Designing a minibinder for an AbrB/MazE/SpoVT family protein

The target, an AbrB/MazE/SpoVT family DNA-binding domain-containing protein from Chloroflexota: MERAHQTISGDGLQIPLPLMQRYGLQPGAQVVLELGVEGIRVLPALAHRAKIESRALRHLLRHLGDAVTIEARQREDAWRVTVFASDSLRPIGELIYDLAGDFLEKPSTPLETMRRRAVEVMGDQ

The starting binder, 73 residues long: SDEEILEEIRSKLQEFAKKKGLPPEAFMIIYDDESGRYILAKLNSKGRLAPVFSDEVTAEELREKVLEYIKNN

Backbone model:
């Protein structure tokens, strides 16, 4: 574990660029701030996207099979993973994750709905 | 180590992608920190990810599957 001491100013907390670059953060890079009871974590958006993509693909492989494609997009308060049947133009559903990467079942499309829509989409071809 | 195996796989996939006229980032190895296993995904021209194999695999299994995939494609 590495520690660095910084002081908060009227401009907030500034992390020296060399420290940021050691963790793959360049000027202009997007980050995710995880706000928890233990403190604040700063994460690269691309690394966090890959975590969401992995969790979504694992879920889909386990329950729908490999005839799926996904598109992950970050929104203000959540990740939305749009699910497609193979290369279909219409999506079959969405998997929603919070910014910490935990699955949100309620706003997500149920698996049975995605299964039914996949049959409908593949049947239209 | 996993890192050595993964670097070998990345190098082979990048060379394969170039040979096929695909972008060098067409293939992505995604780590699942819950299972400790890997998913190989392919980014298509629409910006969507598709799994290349049906299961999550260890690094050693991934190397075997990738070598077979490259041989057969």
């Amino acid at each position: 574990m590495e520690r660095a001491h910084q002081t908060i100013s009227g401009d907030g907390l500034q992390i020296p660029l060399p420290l940021m670059q050691r963790y793959g953060l360049q000027p202009g890079a997007q980050v995710v701030l995880e706000l928890g009871v233990e403190g604040i974590r700063v994460l690269p958006a691309l690394a966090h996207r890959a975590k969401i993509e992995s969790r979504a693909l694992r879920h889909l492989l386990r329950h729908l099979g490999d005839a799926v494609t996904i598109e992950a997009r970050q929104r203000e308060d959540a990740w939305r993973v749009t699910v497609f049947a193979s290369d279909s133009l219409r999506p079959i559903g969405e998997l929603i994750y919070d910014l910490a990467g935990d699955f949100l079942e309620k706003p997500s499309t149920p698996l049975e709905t995605m299964r039914r829509r996949a049959v409908e989409v593949m049947g239209d071809q | 180590s996993d890192e050595e195996i993964l670097e070998e796989i990345r190098s082979k996939l990048q060379e394969f992608a170039k040979k096929k006229g695909l972008p060098p980032e067409a293939f992505m190895i995604i780590y699942d920190d819950e299972s400790g296993r890997y998913i190989l995904a392919k980014l298509n021209s629409k910006g969507r990810l598709a799994p290349v194999f049906s299961d999550e695999v260890t690094a050693e299994e991934l190397r075997e599957k990738v070598l077979e995939y490259i041989k057969n494609n």

The target site combines a helix bearing E53, L57, R58, L61 and R62, a strand spanning V68 to E71, and nearby F84 and loops. The binder faces it with three strands and their loops. All structures and binding effects here are computed rather than measured. Each round mutates the parent sequence, the best binder so far.

Binder R48, on the third strand, rests against target T69 and F84 and hydrogen-bonds to the backbone of target S88. Is R48→S predicted to help or hinder binding? It hinders greatly. No reliable complex emerges, probably because serine is too short to replace those contacts.

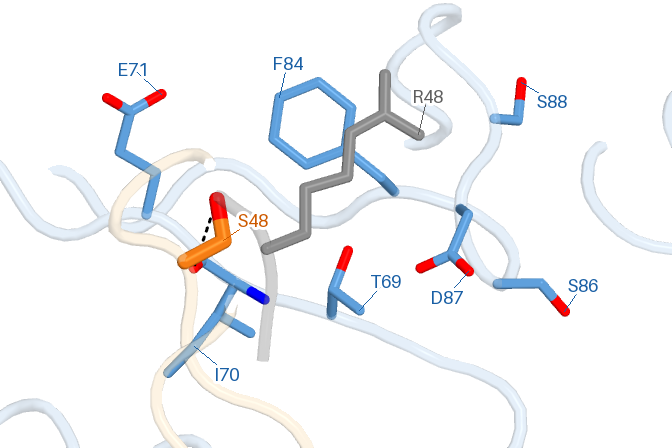
R48→S with target T69, F84 and S88, showing the old side chain in gray, the new in orange and target residues in blue. Dashes in these pictures mark polar contacts in a single prediction; the text counts only contacts that most of the models share.

Binder S54, in a loop, grazes target L61 and D66. Does S54→F make a better or worse predicted binder? A far worse one. Its placement becomes uncertain, perhaps because the ring has too little room.

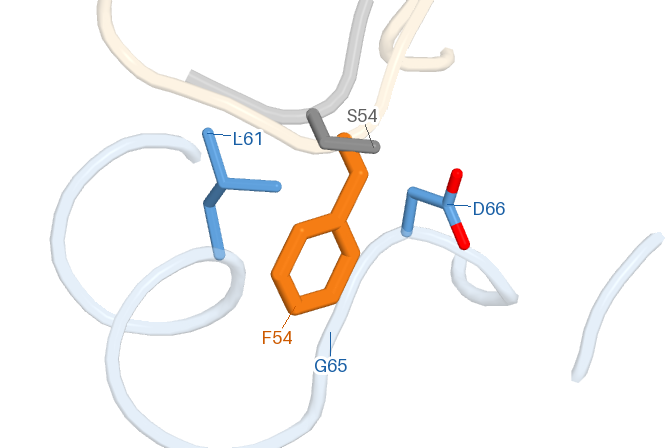
S54→F with target L61, G65 and D66.

Binder A41, on the second strand, just reaches target L57. How does A41→Q affect modelled binding? Very negatively. No convincing pose remains, suggesting that a longer, polar side chain fits poorly beside that leucine.

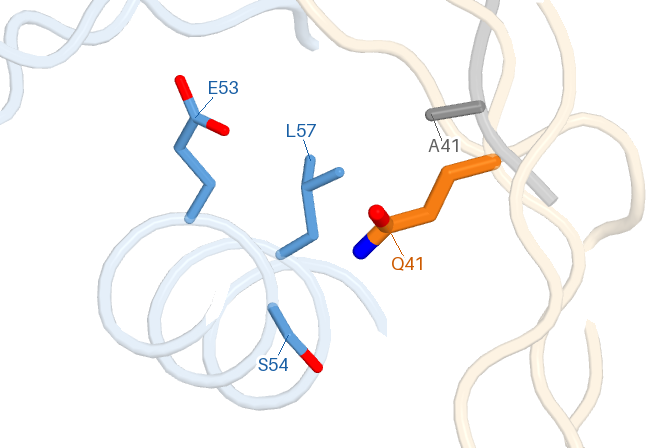
A41→Q with target E53, S54 and L57.

Binder G47, on the third strand, brushes target E71, while binder loop residue F53 brushes target L61 and D66. Does the variant with G47→P and F53→Q lose or gain predicted affinity? It loses a great deal. It cannot be placed reliably; proline might distort the strand, or losing the ring might loosen the fold, but their effects cannot be separated.

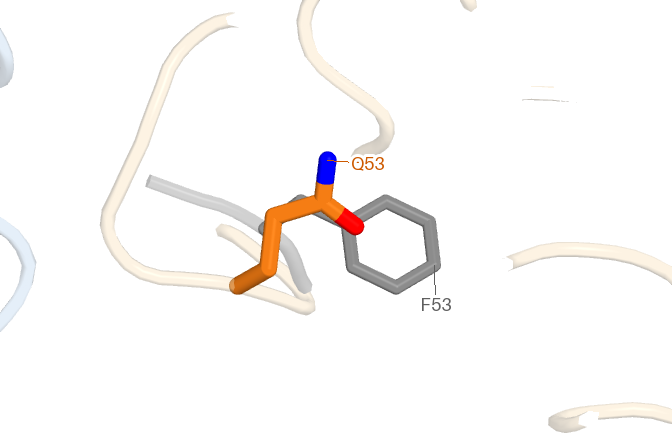
F53→Q, with no target residue near enough to draw.

Binder loop residue E56 lightly touches target R58 and R62. Does the E56→R variant gain or lose computed affinity? It loses affinity. The new arginine lies near target R62, where repulsion may contribute, and binder I39 and P51 lose some packing.

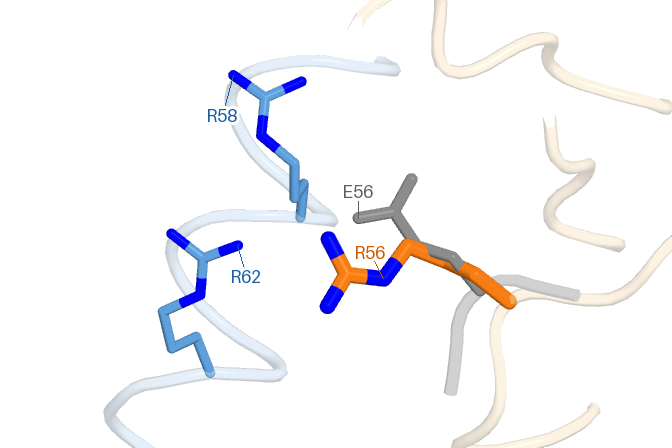
E56→R with target R58 and R62.

What is the predicted consequence of R48→I, which replaces the arginine contacting target T69, F84 and S88? Sharply reduced binding. The pose is unresolved, suggesting that hydrophobic bulk cannot replace arginine's reach and hydrogen bonding.

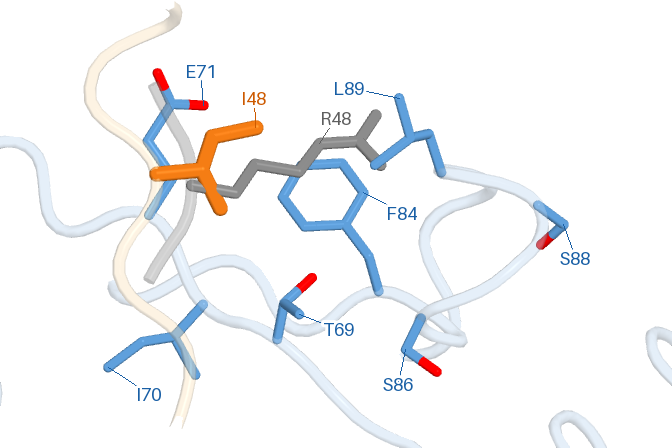
R48→I with target T69, F84 and S88.

Binder L49, on the third strand, lies against target E53 and pairs its backbone with target I70. Should L49→H be a help or a hindrance? A large hindrance, by prediction. No dependable complex forms; histidine may be too polar for this spot.

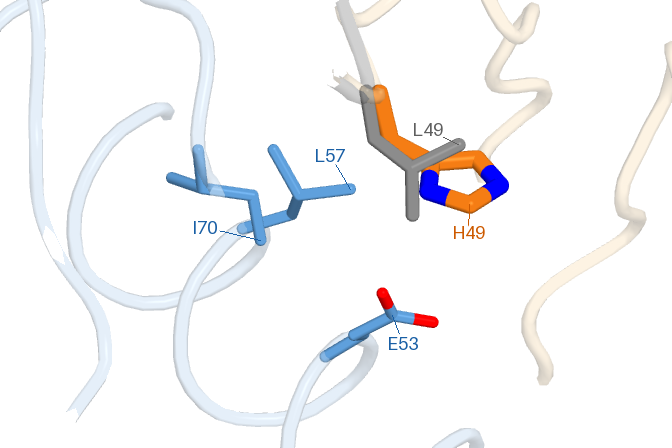
L49→H with target E53, L57 and I70.

Binder loop residue S35 has no lasting target contact. Does S35→Q give a better or worse modelled binder? A better one, which becomes the parent sequence. Glutamine only skims target R58 and R62, too little to explain the gain.

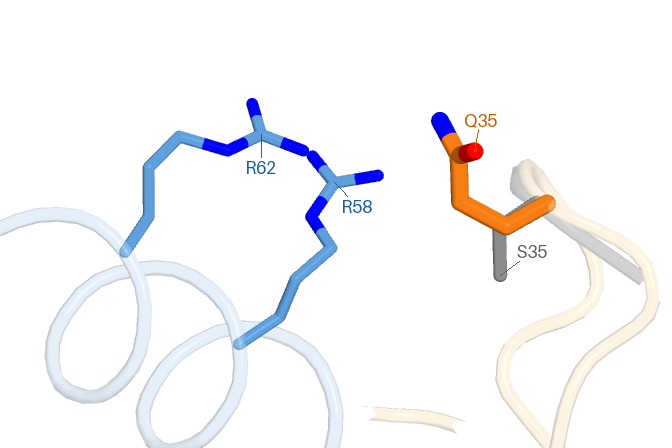
S35→Q with target R58 and R62.

Binder P51, on the third strand, nestles among target L57, L61, D66 and V68. How does P51→H affect predicted binding? Negatively. Histidine hydrogen-bonds to the backbone of target L57 but leaves target V68, and binder E34 loses its salt bridges to target R55 and R58. These losses may outweigh the contacts gained elsewhere.

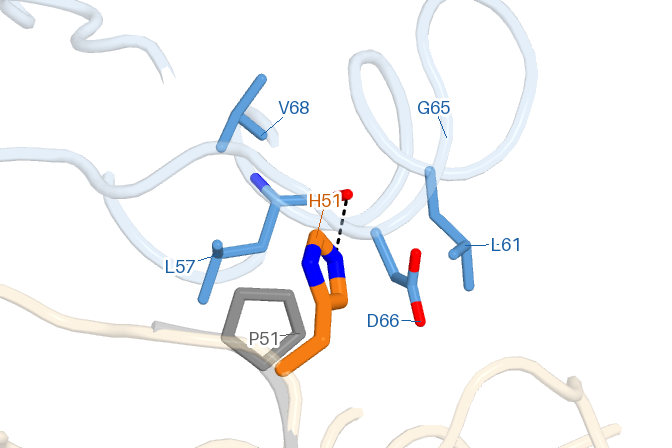
P51→H with target L57, L61, D66 and V68.

Binder Y31, on the first strand, hydrogen-bonds through its backbone to target S54, and binder L49 contacts target E53, L57 and I70. With Y31→F and L49→W, is predicted affinity lost or gained? Neither, and the parent sequence stays. Tryptophan hydrogen-bonds to target E53, while phenylalanine lacks the old backbone bond and grazes target R58. Gains and losses may cancel.

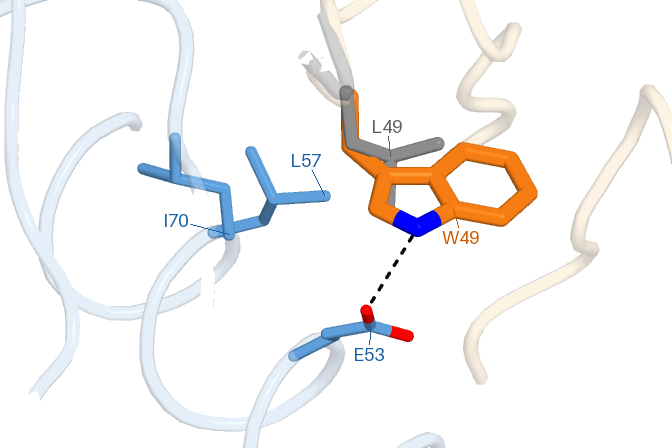
L49→W with target E53, L57 and I70.

Binder loop residue E34 forms salt bridges with target R55 and R58, and binder L49 still meets target E53, L57 and I70. Does the variant with E34→R and L49→M gain or lose modelled affinity? It loses affinity. Arginine finds no steady partner, and methionine holds only target I70. Either mutation could be responsible, and new salt bridges from binder E56 apparently fail to compensate.

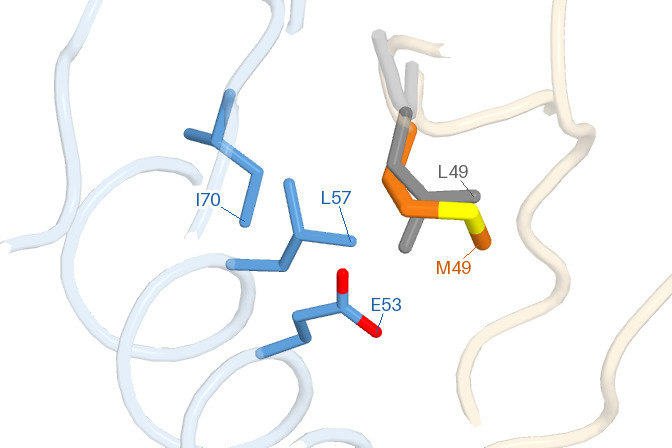
L49→M with target E53, L57 and I70.

Binder E56 now leans on target R58. What does E56→D mean for computed binding? Reduced binding. Aspartate keeps the charge but scarcely reaches that arginine, so lost packing may be the cause.

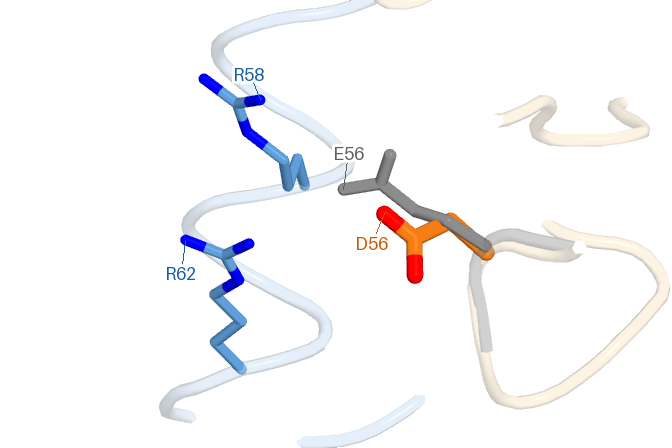
E56→D with target R58 and R62.

In this parent sequence, with binder E56 against target R58, is E56→R a predicted help or hindrance? A hindrance again. Arginine meets target L61 and hydrogen-bonds to its backbone, but binder D32 and E34 lose salt bridges to target R58. Positive charge seems ill suited beside this arginine-rich helix.

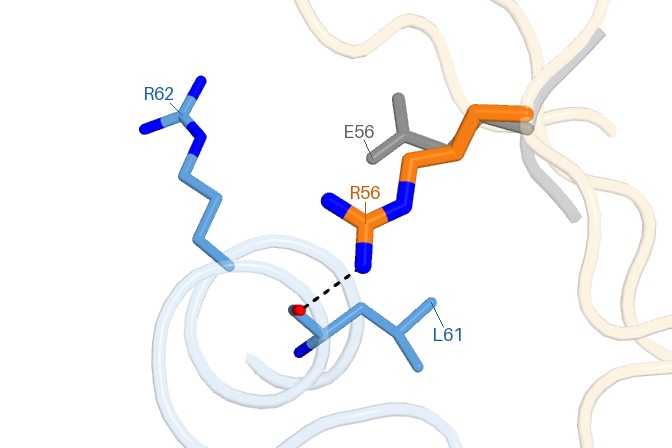
E56→R with target L61 and R62, the old binder overlaid on the new pose.

Binder P51 contacts target L57, L61, D66 and V68, whereas binder loop residue D55 has no steady target partner. Do P51→H and D55→E make a better or worse predicted binder? A better one, and both are kept. Histidine lies against target L61 and D66, and binder I30 gains packing on the helix, though salt bridges are lost. Since P51→H alone harms the same parent sequence, D55→E makes the difference here. Contacts do not explain why, as glutamate also stays clear of the target.

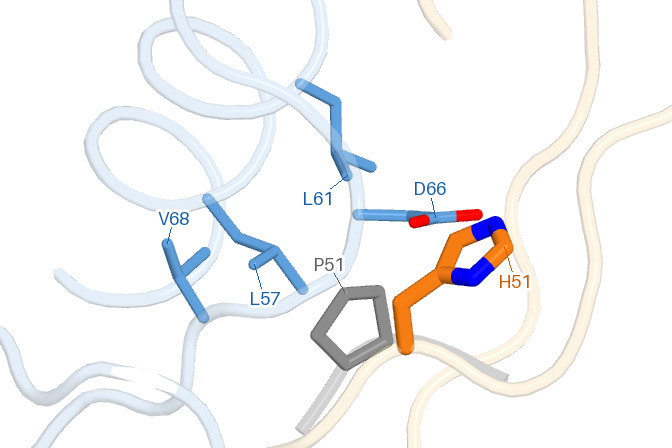
P51→H with target L57, L61, D66 and V68.

Binder L49 now sits against target L57 and I70. How does L49→W alone affect modelled binding? Positively, and it joins the parent sequence. Tryptophan retains the packing and backbone pairing with target I70 and hydrogen-bonds to target E53. Its broad ring and NH group probably suit a hydrophobic patch edged by an acid.

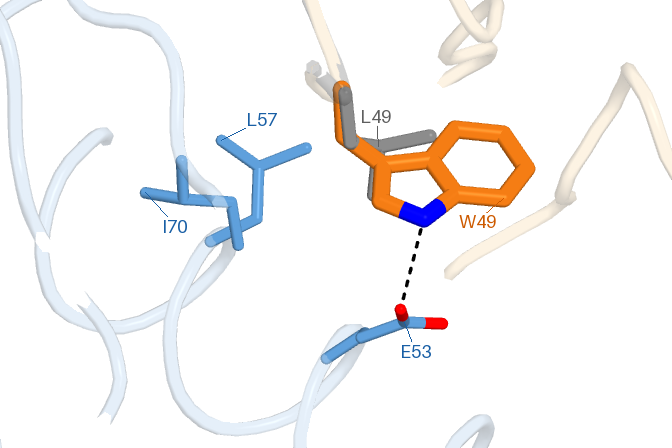
L49→W with target E53, L57 and I70.

Binder M28, on the first strand, covers target E53 and S54. Does the M28→T variant lose or gain expected affinity? It loses heavily. Threonine makes no lasting target contact, probably because it is too short to reach the helix.

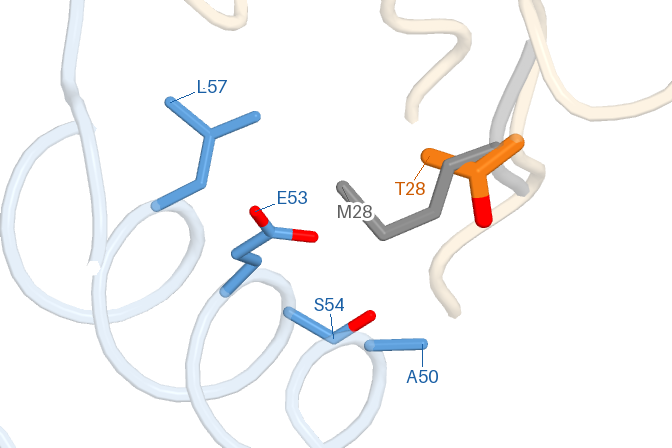
M28→T with target A50, E53, S54 and L57.

Binder E56 now has no steady hold on the target. Does the E56→P variant gain or lose predicted affinity? It gains, and becomes the parent sequence. Proline settles against target L61, while binder W49 reaches target L57 and binder H51 hydrogen-bonds to that residue's backbone. A stiffer, less polar loop may seat the neighboring strand better.

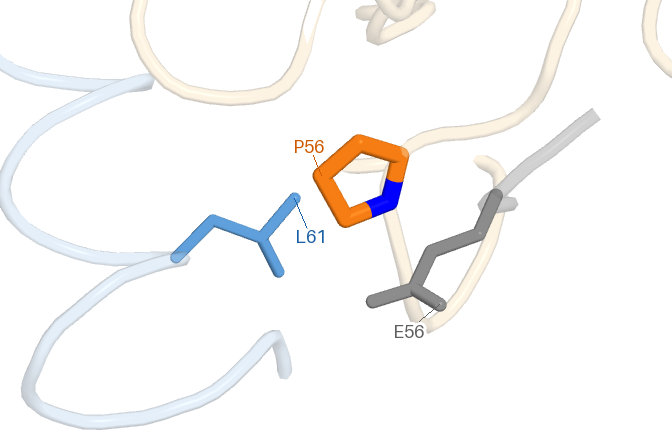
E56→P with target L61, the old binder overlaid on the new pose.

Binder R48 contacts target T69, I70, F84 and S88, and binder S54 touches target D66. What follows from R48→T with S54→K? Greatly reduced predicted binding. Threonine retains only target I70, while lysine still meets target D66. Earlier rounds make the loss of arginine a plausible cause, but lysine may contribute.

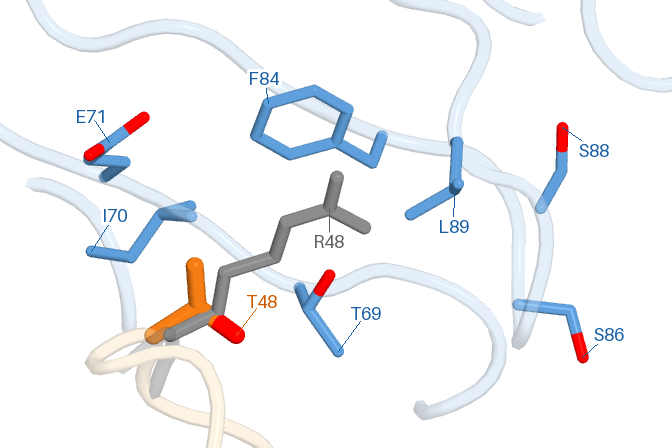
R48→T with target T69, I70, F84 and S88.

Binder loop residue E55 now grazes target L61. Is E55→N a help or a hindrance to modelled binding? Neither, really, so it is not kept. Asparagine remains equally peripheral, which may explain the tie, although binder N44 gains a hydrogen bond to target D87.

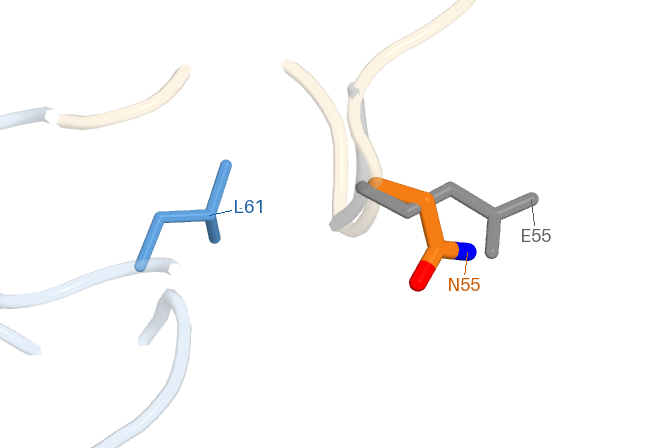
E55→N with target L61.

The best design carries S35→Q, L49→W, P51→H, D55→E and E56→P, has a confidently modelled interface, and is predicted to bind far better than the start: SDEEILEEIRSKLQEFAKKKGLPPEAFMIIYDDEQGRYILAKLNSKGRWAHVFSEPVTAEELREKVLEYIKNN

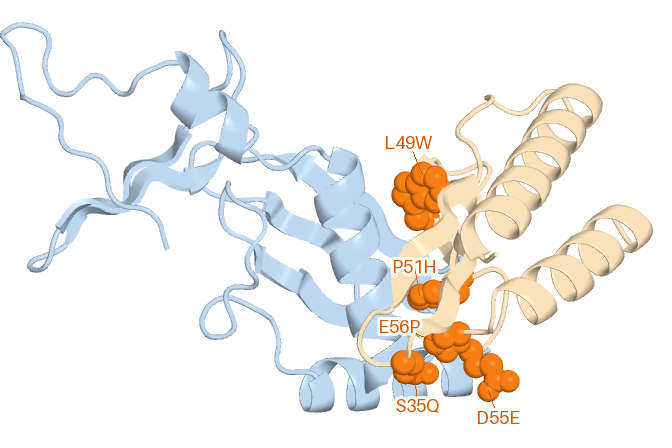
The final complex, with the target pale blue, the binder pale orange and the changed side chains as orange spheres.

The predictions favor a binder strand paired with target I70, carrying arginine at 48 to reach target F84 and S88, and tryptophan at 49 to combine packing with a hydrogen bond to target E53. Along the target helix, they favor hydrophobic contacts from a long M28 and a rigid P56, supported by binder I30 and I39. Binder D32, D33 and E34 form salt bridges with target R62, though none is tested alone. Glutamine is favored at binder position 35, and histidine at 51 improves on proline when it arrives with D55→E.

The predictions disfavor shortening binder residues 28 or 48, glutamine at 41, histidine at 49, phenylalanine at 54, and arginine or aspartate at 56.